# Interface edits in a minibinder against an Actinomadura acyl carrier protein

The target is an acyl carrier protein from Actinomadura.

Target sequence: MTADAHAAAVGLVLTVLRSVLGEEPALTPGTALFEVPGFDSLALAAVVERLEDELGPVLPDELLVPESFTTPDDIAAVLVAPALRAQHGGVPS

Starting binder: MDEEELLKLYERLLKNNEKLEELIEKLKKEFSEEDQKFVEIYEEAREELAKRFESSSSIEEKLELLKLMYEYDMEEIIRIIIFKRSKRSN

Predicted structure:
Amino acid sequence: MTADAHAAAVGLVLTVLRSVLGEEPALTPGTALFEVPGFDSLALAAVVERLEDELGPVLPDELLVPESFTTPDDIAAVLVAPALRAQHGGVPS
Amino acid sequence: MDEEELLKLYERLLKNNEKLEELIEKLKKEFSEEDQKFVEIYEEAREELAKRFESSSSIEEKLELLKLMYEYDMEEIIRIIIFKRSKRSN
Repeated sequence: MTADAHAAAVGLVLTVLRSVLGEEPALTPGTALFEVPGFDSLALAAVVERLEDELGPVLPDELLVPESFTTPDDIAAVLVAPALRAQHGGVPS
Repeated sequence: MDEEELLKLYERLLKNNEKLEELIEKLKKEFSEEDQKFVEIYEEAREELAKRFESSSSIEEKLELLKLMYEYDMEEIIRIIIFKRSKRSN
């Protein structure tokens, strides 16, 4: 059950997004960041930097693609993928 | 999305393009020739997309053009992020 890990990751992502963008944008986990005022490519770089300041190098180059930054939920999914694998080890496929 | 929201997004993308171009200009000499070529391709594509956005009368087409412009901006900054990581790992 990793719903708690994802929820925690979403909370962190939203916190980081607010620190980069300010409190004015109304952000939810499903908000399309393409439509958010102030979320541009430079904001993406700042978000990546802030997340890695908090968590260490958790964003592998292979997941640094535009699709990973579509919504806060999508960013959170990238953050929990390594932890999910480590936590479940031999999860059946 | 209505036309007013599209125009606001377009204006913001143009402002971001200016900032991104300034960043790339500072890093340009450190890029490989291949990376510089990709940056030129992205910049030319964005200029063409902007021309199409301004000449289009279709809200649906304008939205698709904005999404493409946004994706090119994201591709370019991601390339810069990976470039900076490779410098730090030395």

All structures and binding effects described here come from computational models of the complex, not from measurements.

## 1. Mutant N16D, L63I, R85Y

In the starting binder, Asn16 hydrogen-bonds to target Ser41, Leu63 contacts target Phe34, and Arg85 forms salt bridges with target Glu52 and Asp61. Replacing all three is predicted to be strongly deleterious. No reliable binding geometry emerges. Losing the salt bridges may contribute, but the edits cannot be separated.

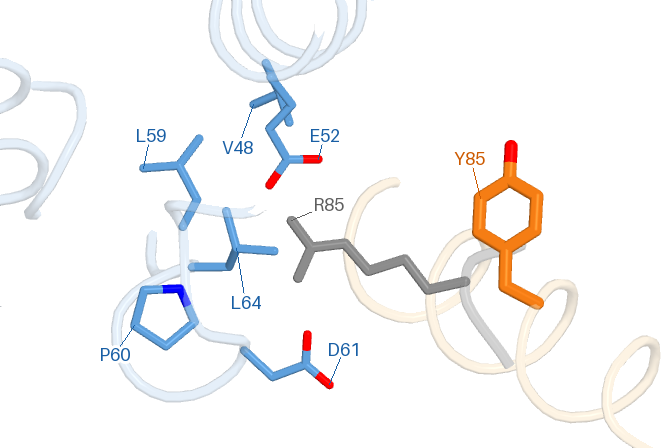
R85Y overlaid on the earlier pose near target Glu52 and Asp61, with the old side chain gray, the new one orange and target residues blue. The close-ups each come from a single predicted structure, whose polar contacts are dashed; the description keeps to bonds found in a majority of the models.

## 2. Mutant L20W, I77Y, R85M

Aromatic rings replace Leu20, which grazes target Ser41, and Ile77, which rests on target Ser41 and Ala45, while methionine replaces the salt-bridging Arg85. Predicted affinity decreases sharply. The binder cannot be placed with confidence, possibly because crowding near Ser41 compounds the lost charge pairing.

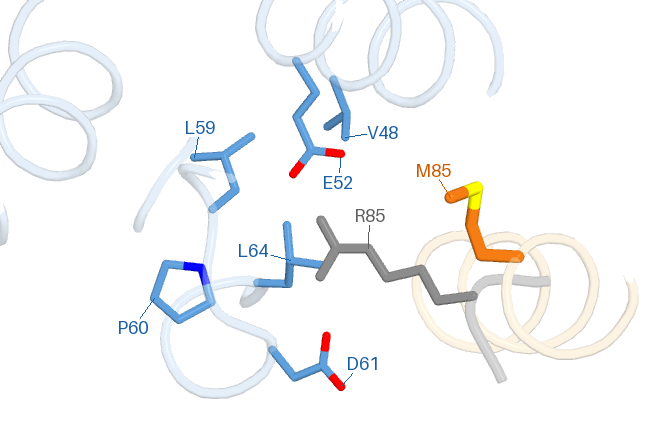
R85M overlaid on the earlier pose near target Glu52, Leu59 and Asp61.

## 3. Mutant R12W, N16L, Y70M

Binder Arg12 lies against target Pro37, Asn16 against target Asp40 and Ser41, and Tyr70 against target Phe34. Their replacement is computed to be highly unfavorable. The pose is too uncertain to assign contacts, although leucine cannot supply the side-chain hydrogen bond to Ser41.

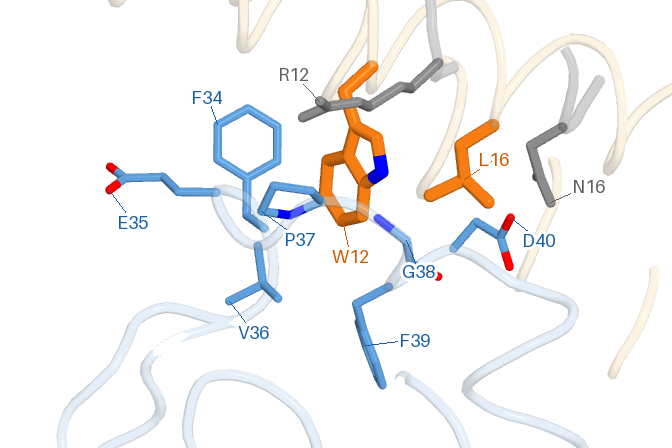
R12W and N16L overlaid on the earlier pose along target Phe34 to Asp40.

## 4. Mutant F31M, Y70A

Binder Phe31 sits in a loop without consistent target contact, whereas Tyr70 meets target Phe34. The mutant is predicted to be damaging. Ala70 still touches Phe34, but binder Leu9 loses that contact, and Met74 parts from target Asp40 and Ser41. The ring at 70 probably supports the surrounding packing.

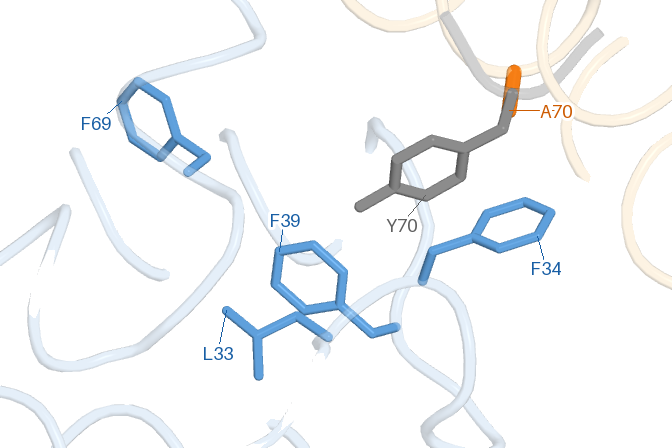
Y70A beside target Leu33, Phe34, Phe39 and Phe69.

## 5. Mutant N16D, L63H, I77M

Binder Asn16 and Ile77 both contact target Ser41, and Leu63 lies against target Phe34. Predicted affinity increases, and this mutant becomes the incumbent. Asp16 hydrogen-bonds to both backbone and side chain of Ser41, His63 adds a hydrogen bond to target Glu35, and Met77 extends to target Leu42. Together these gains apparently outweigh repulsion between Asp16 and target Asp40.

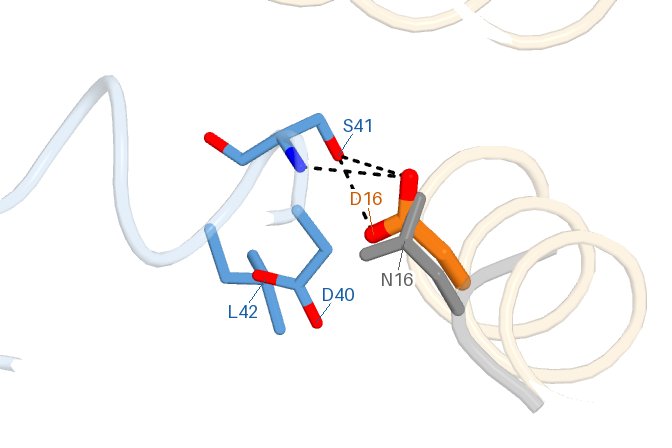
N16D beside target Asp40, Ser41 and Leu42.

## 6. Mutant L66T, D73L

On binder helix 3, Leu66 contacts target Phe34 and Asp73 only brushes target Ser41. The edits are predicted to be neutral and are not kept. Thr66 largely withdraws from Phe34, Leu73 remains marginal, and binder Met77 gains target Leu44. Neither edited position appears critical.

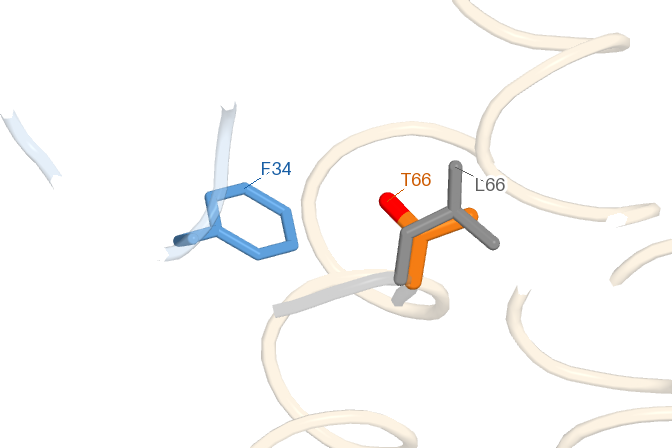
L66T beside target Phe34.

## 7. Mutant D73N, E75A

Two binder carboxylates are removed: Asp73, at the fringe of target Ser41, and Glu75, against target Pro66. This is predicted to be beneficial, and both edits carry forward. Neither new residue makes much contact, but binder Tyr70 now hydrogen-bonds to the target Phe69 backbone, Glu71 meets Pro66 and Ile78 reaches Phe69. Binder Lys19 and Ile81 lose target Leu42 and Val48, respectively. Reduced negative charge may suit this acidic target.

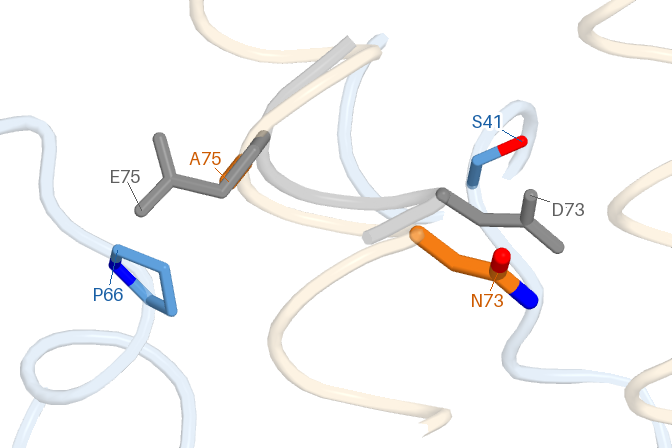
E75A and D73N with target Pro66 and Ser41.

## 8. Mutant D16E, K67R, M77Q

In the incumbent, Asp16 bonds to target Ser41, Lys67 contacts target Phe34, and Met77 spans target Ser41, Leu42 and Ala45. The mutant is predicted to be severely damaging. Glu16 and Arg67 keep those partners, while Gln77 bonds to the Ser41 backbone but loses Leu42. Binder Arg12, Tyr70 and Glu71 also lose interactions, suggesting that the longer or more polar side chains disturb the wider fit.

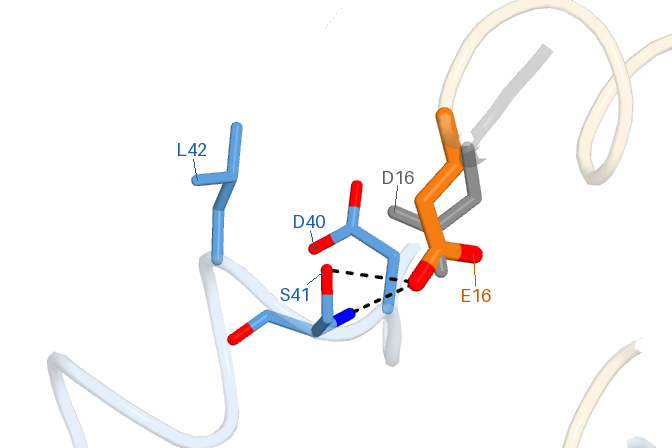
D16E beside target Asp40, Ser41 and Leu42.

## 9. Mutant A75L, I81K

Binder Ala75 scarcely reaches target Pro66, and Ile81 rests on target Ala45. The pair of edits is computed to be very unfavorable. Leu75 now contacts Pro66, and Lys81 shifts to target Val48. Placing a charge against this nonpolar surface is a plausible cost, though the larger Leu75 may contribute.

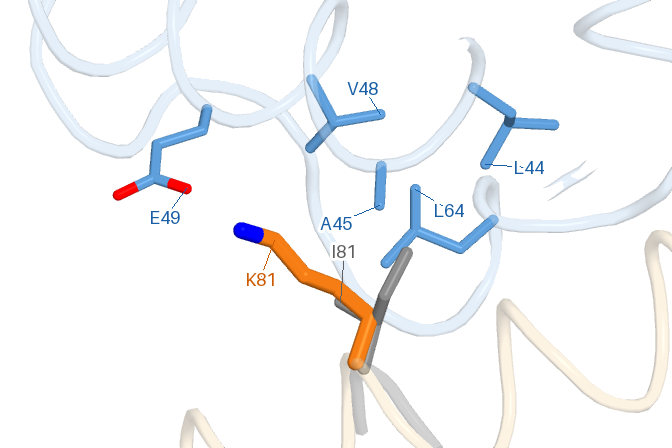
I81K near target Leu44, Ala45 and Val48.

## 10. Mutant L20A, M74V

Smaller residues replace Leu20, which by now contacts target Ser41, and Met74, which spans target Asp40, Ser41, Leu44 and Pro66. Predicted affinity decreases. Ala20 makes no consistent contact, and Val74 gains target Phe69 but gives up Asp40 and Ser41. The shorter side chains probably leave Ser41 underpacked.

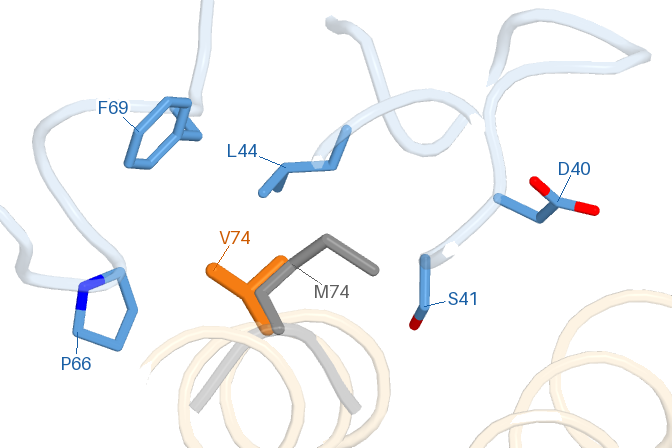
M74V among target Ser41, Leu44, Pro66 and Phe69.

## 11. Mutant K67Q, Y70F

Binder Lys67 contacts target Phe34, while Tyr70 lies against target Phe34 and Phe39 and bonds to the target Phe69 backbone. The edits are predicted to be tolerated, and the incumbent stays. Gln67 and Phe70 preserve the packing without the hydrogen bond, suggesting that the ring matters more than its hydroxyl.

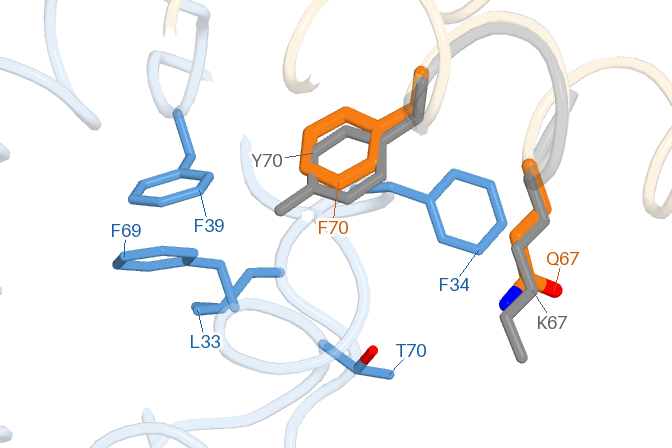
Y70F and K67Q near target Phe34, Phe39 and Phe69.

## 12. Mutant K67N, Y70V, E71Y

Binder Lys67 and Tyr70 share target Phe34, and Glu71 touches target Pro66. This combination is predicted to be deleterious. Tyr71 adds target Glu67, but Val70 retains only Phe34, which binder Asn67, Leu9 and His63 all lose. As with Y70A, removing the ring appears to loosen this patch.

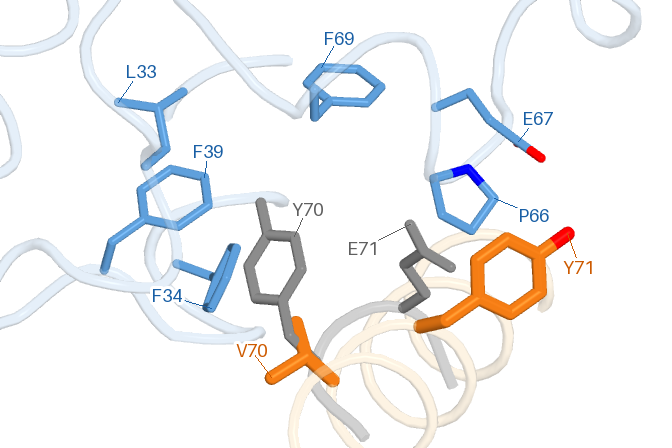
Y70V and E71Y near target Phe34, Phe39, Pro66 and Glu67.

## 13. Mutant L9I, L23I

On binder helix 1, Leu9 contacts target Phe34 and Leu23 has no regular partner. The edits are predicted to be advantageous and enter the incumbent. Ile9 moves to target Glu35, Ile23 grazes target Leu42, and binder Leu66 gains contact with Phe34. These small shifts do not clearly explain the improvement.

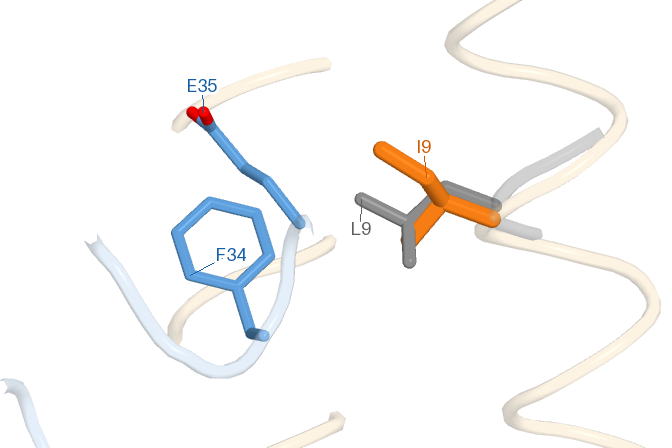
L9I beside target Phe34 and Glu35.

## 14. Mutant R12Y, I78K

Binder Arg12 contacts target Pro37 and bonds to the target Glu35 backbone, while Ile78 nestles among target Leu64, Val65, Pro66 and Phe69. Predicted affinity decreases steeply. Tyr12 bonds instead to target Gly38 and Asp40, Lys78 keeps only Leu64, and binder Met74 loses Pro66. Lysine probably suits this hydrophobic patch poorly, although losing Arg12 may also matter.

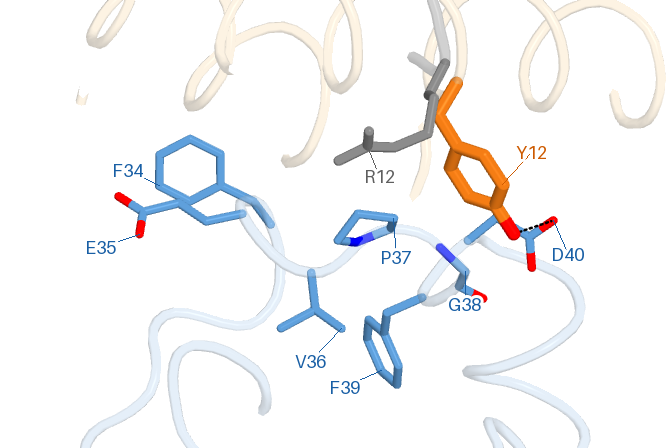
R12Y along the target segment from Phe34 to Asp40.

## 15. Mutant I78L, S86K

Binder Ile78 occupies the patch around target Val65, and Ser86 has no lasting target contact. The mutant is predicted to be neutral and is not retained. Leu78 keeps the same partners and adds target Leu44, while Lys86 stays unengaged. The patch seems to accept either aliphatic shape.

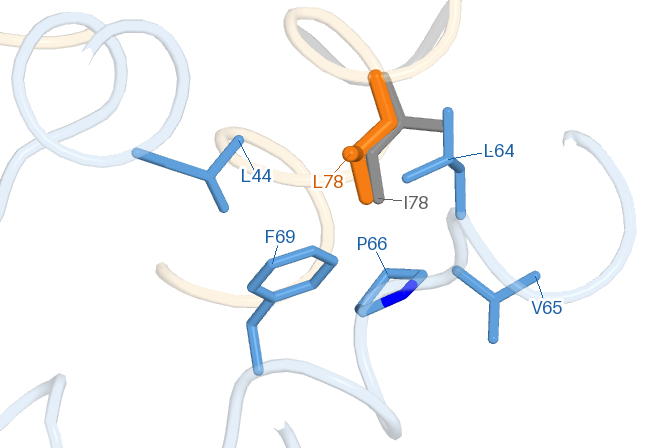
I78L among target Leu44, Leu64, Val65, Pro66 and Phe69.

## 16. Mutant R12F, D16E

Binder Arg12 and Asp16 hydrogen-bond to target Glu35 and Ser41, respectively. Changing both is computed to be strongly unfavorable. Phe12 lies against target Gly38 and Asp40, and Glu16 loses Ser41 while remaining near Asp40. The likely cost is charge repulsion without compensating hydrogen bonds.

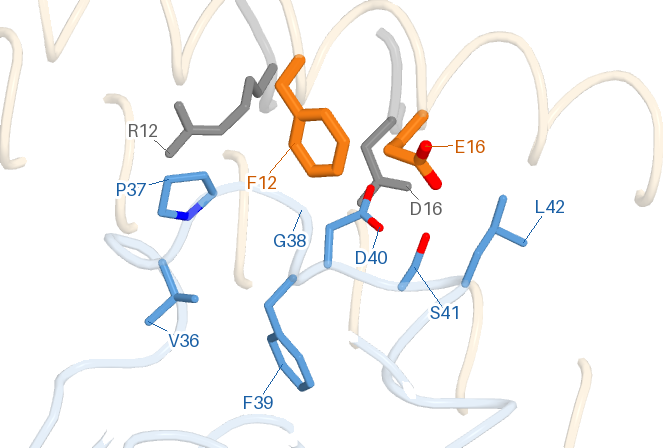
D16E and R12F near target Gly38, Asp40 and Ser41.

## 17. Mutant R12I, R85A

Binder Arg12 bonds to the target Glu35 backbone, while Arg85 pairs with target Glu52 and Asp61 and bonds to the target Leu59 backbone. Removing both arginines is predicted to be damaging. Ile12 retains only target Pro37, and Ala85 disengages. The lost polar interactions probably account for the decline.

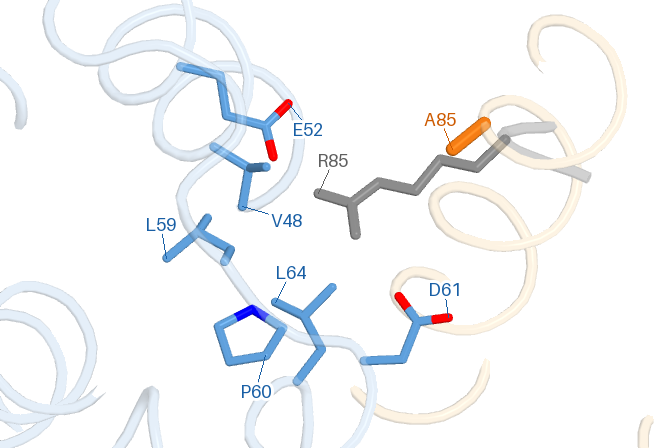
R85A near target Glu52, Leu59 and Asp61.

## 18. Mutant R12M, L20M, H63N

Binder Arg12 and His63 both hydrogen-bond to target Glu35, and Leu20 contacts target Ser41. Predicted affinity decreases. Met12 lies against target Pro37 and Asp40, Met20 keeps Ser41, and Asn63 only skims target Phe34. Loss of the bonds to Glu35 is a likely cause.

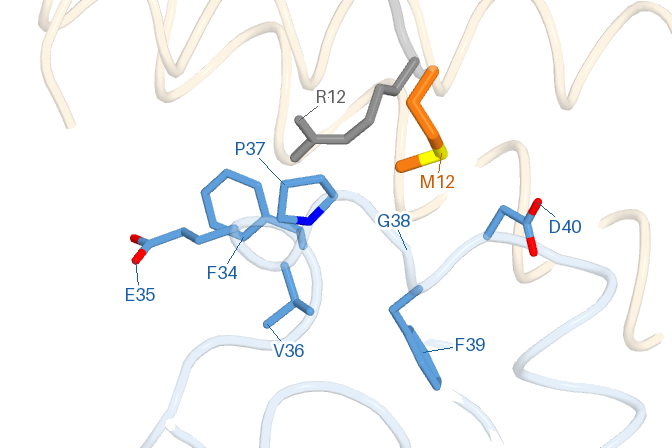
R12M near target Glu35, Pro37 and Asp40.

## Final design and target preferences

Mutant 13 is the best design overall, with predicted binding much improved over the start. It carries L9I, N16D, L23I, L63H, D73N, E75A and I77M.

Final binder: MDEEELLKIYERLLKDNEKLEEIIEKLKKEFSEEDQKFVEIYEEAREELAKRFESSSSIEEKHELLKLMYEYNMAEMIRIIIFKRSKRSN

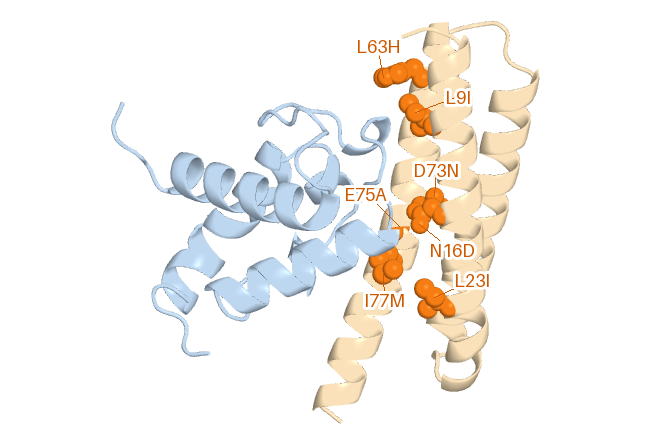
The final complex, with the target pale blue, the binder pale orange and side chains that differ from the start as orange spheres.

Because every mutant combines edits, preferences at single positions are inferences. Along binder helix 3, the predictions favor a nonpolar face: tyrosine or phenylalanine at 70 against target Phe34 and Phe39, methionines at 74 and 77 over target Ser41 to Ala45, isoleucine or leucine at 78, and isoleucine at 81. Around this face they favor polar anchors: Asp16 for target Ser41, Arg12 and His63 for target Glu35, and Arg85 for target Glu52 and Asp61. Uncharged residues at 73 and 75 and isoleucines at 9 and 23 are also favored in the pairs retained.

The predictions argue against lysine at binder positions 78 or 81, glutamate at 16, shortening 20 and 74 together, and giving up the ring at 70 or either anchoring arginine.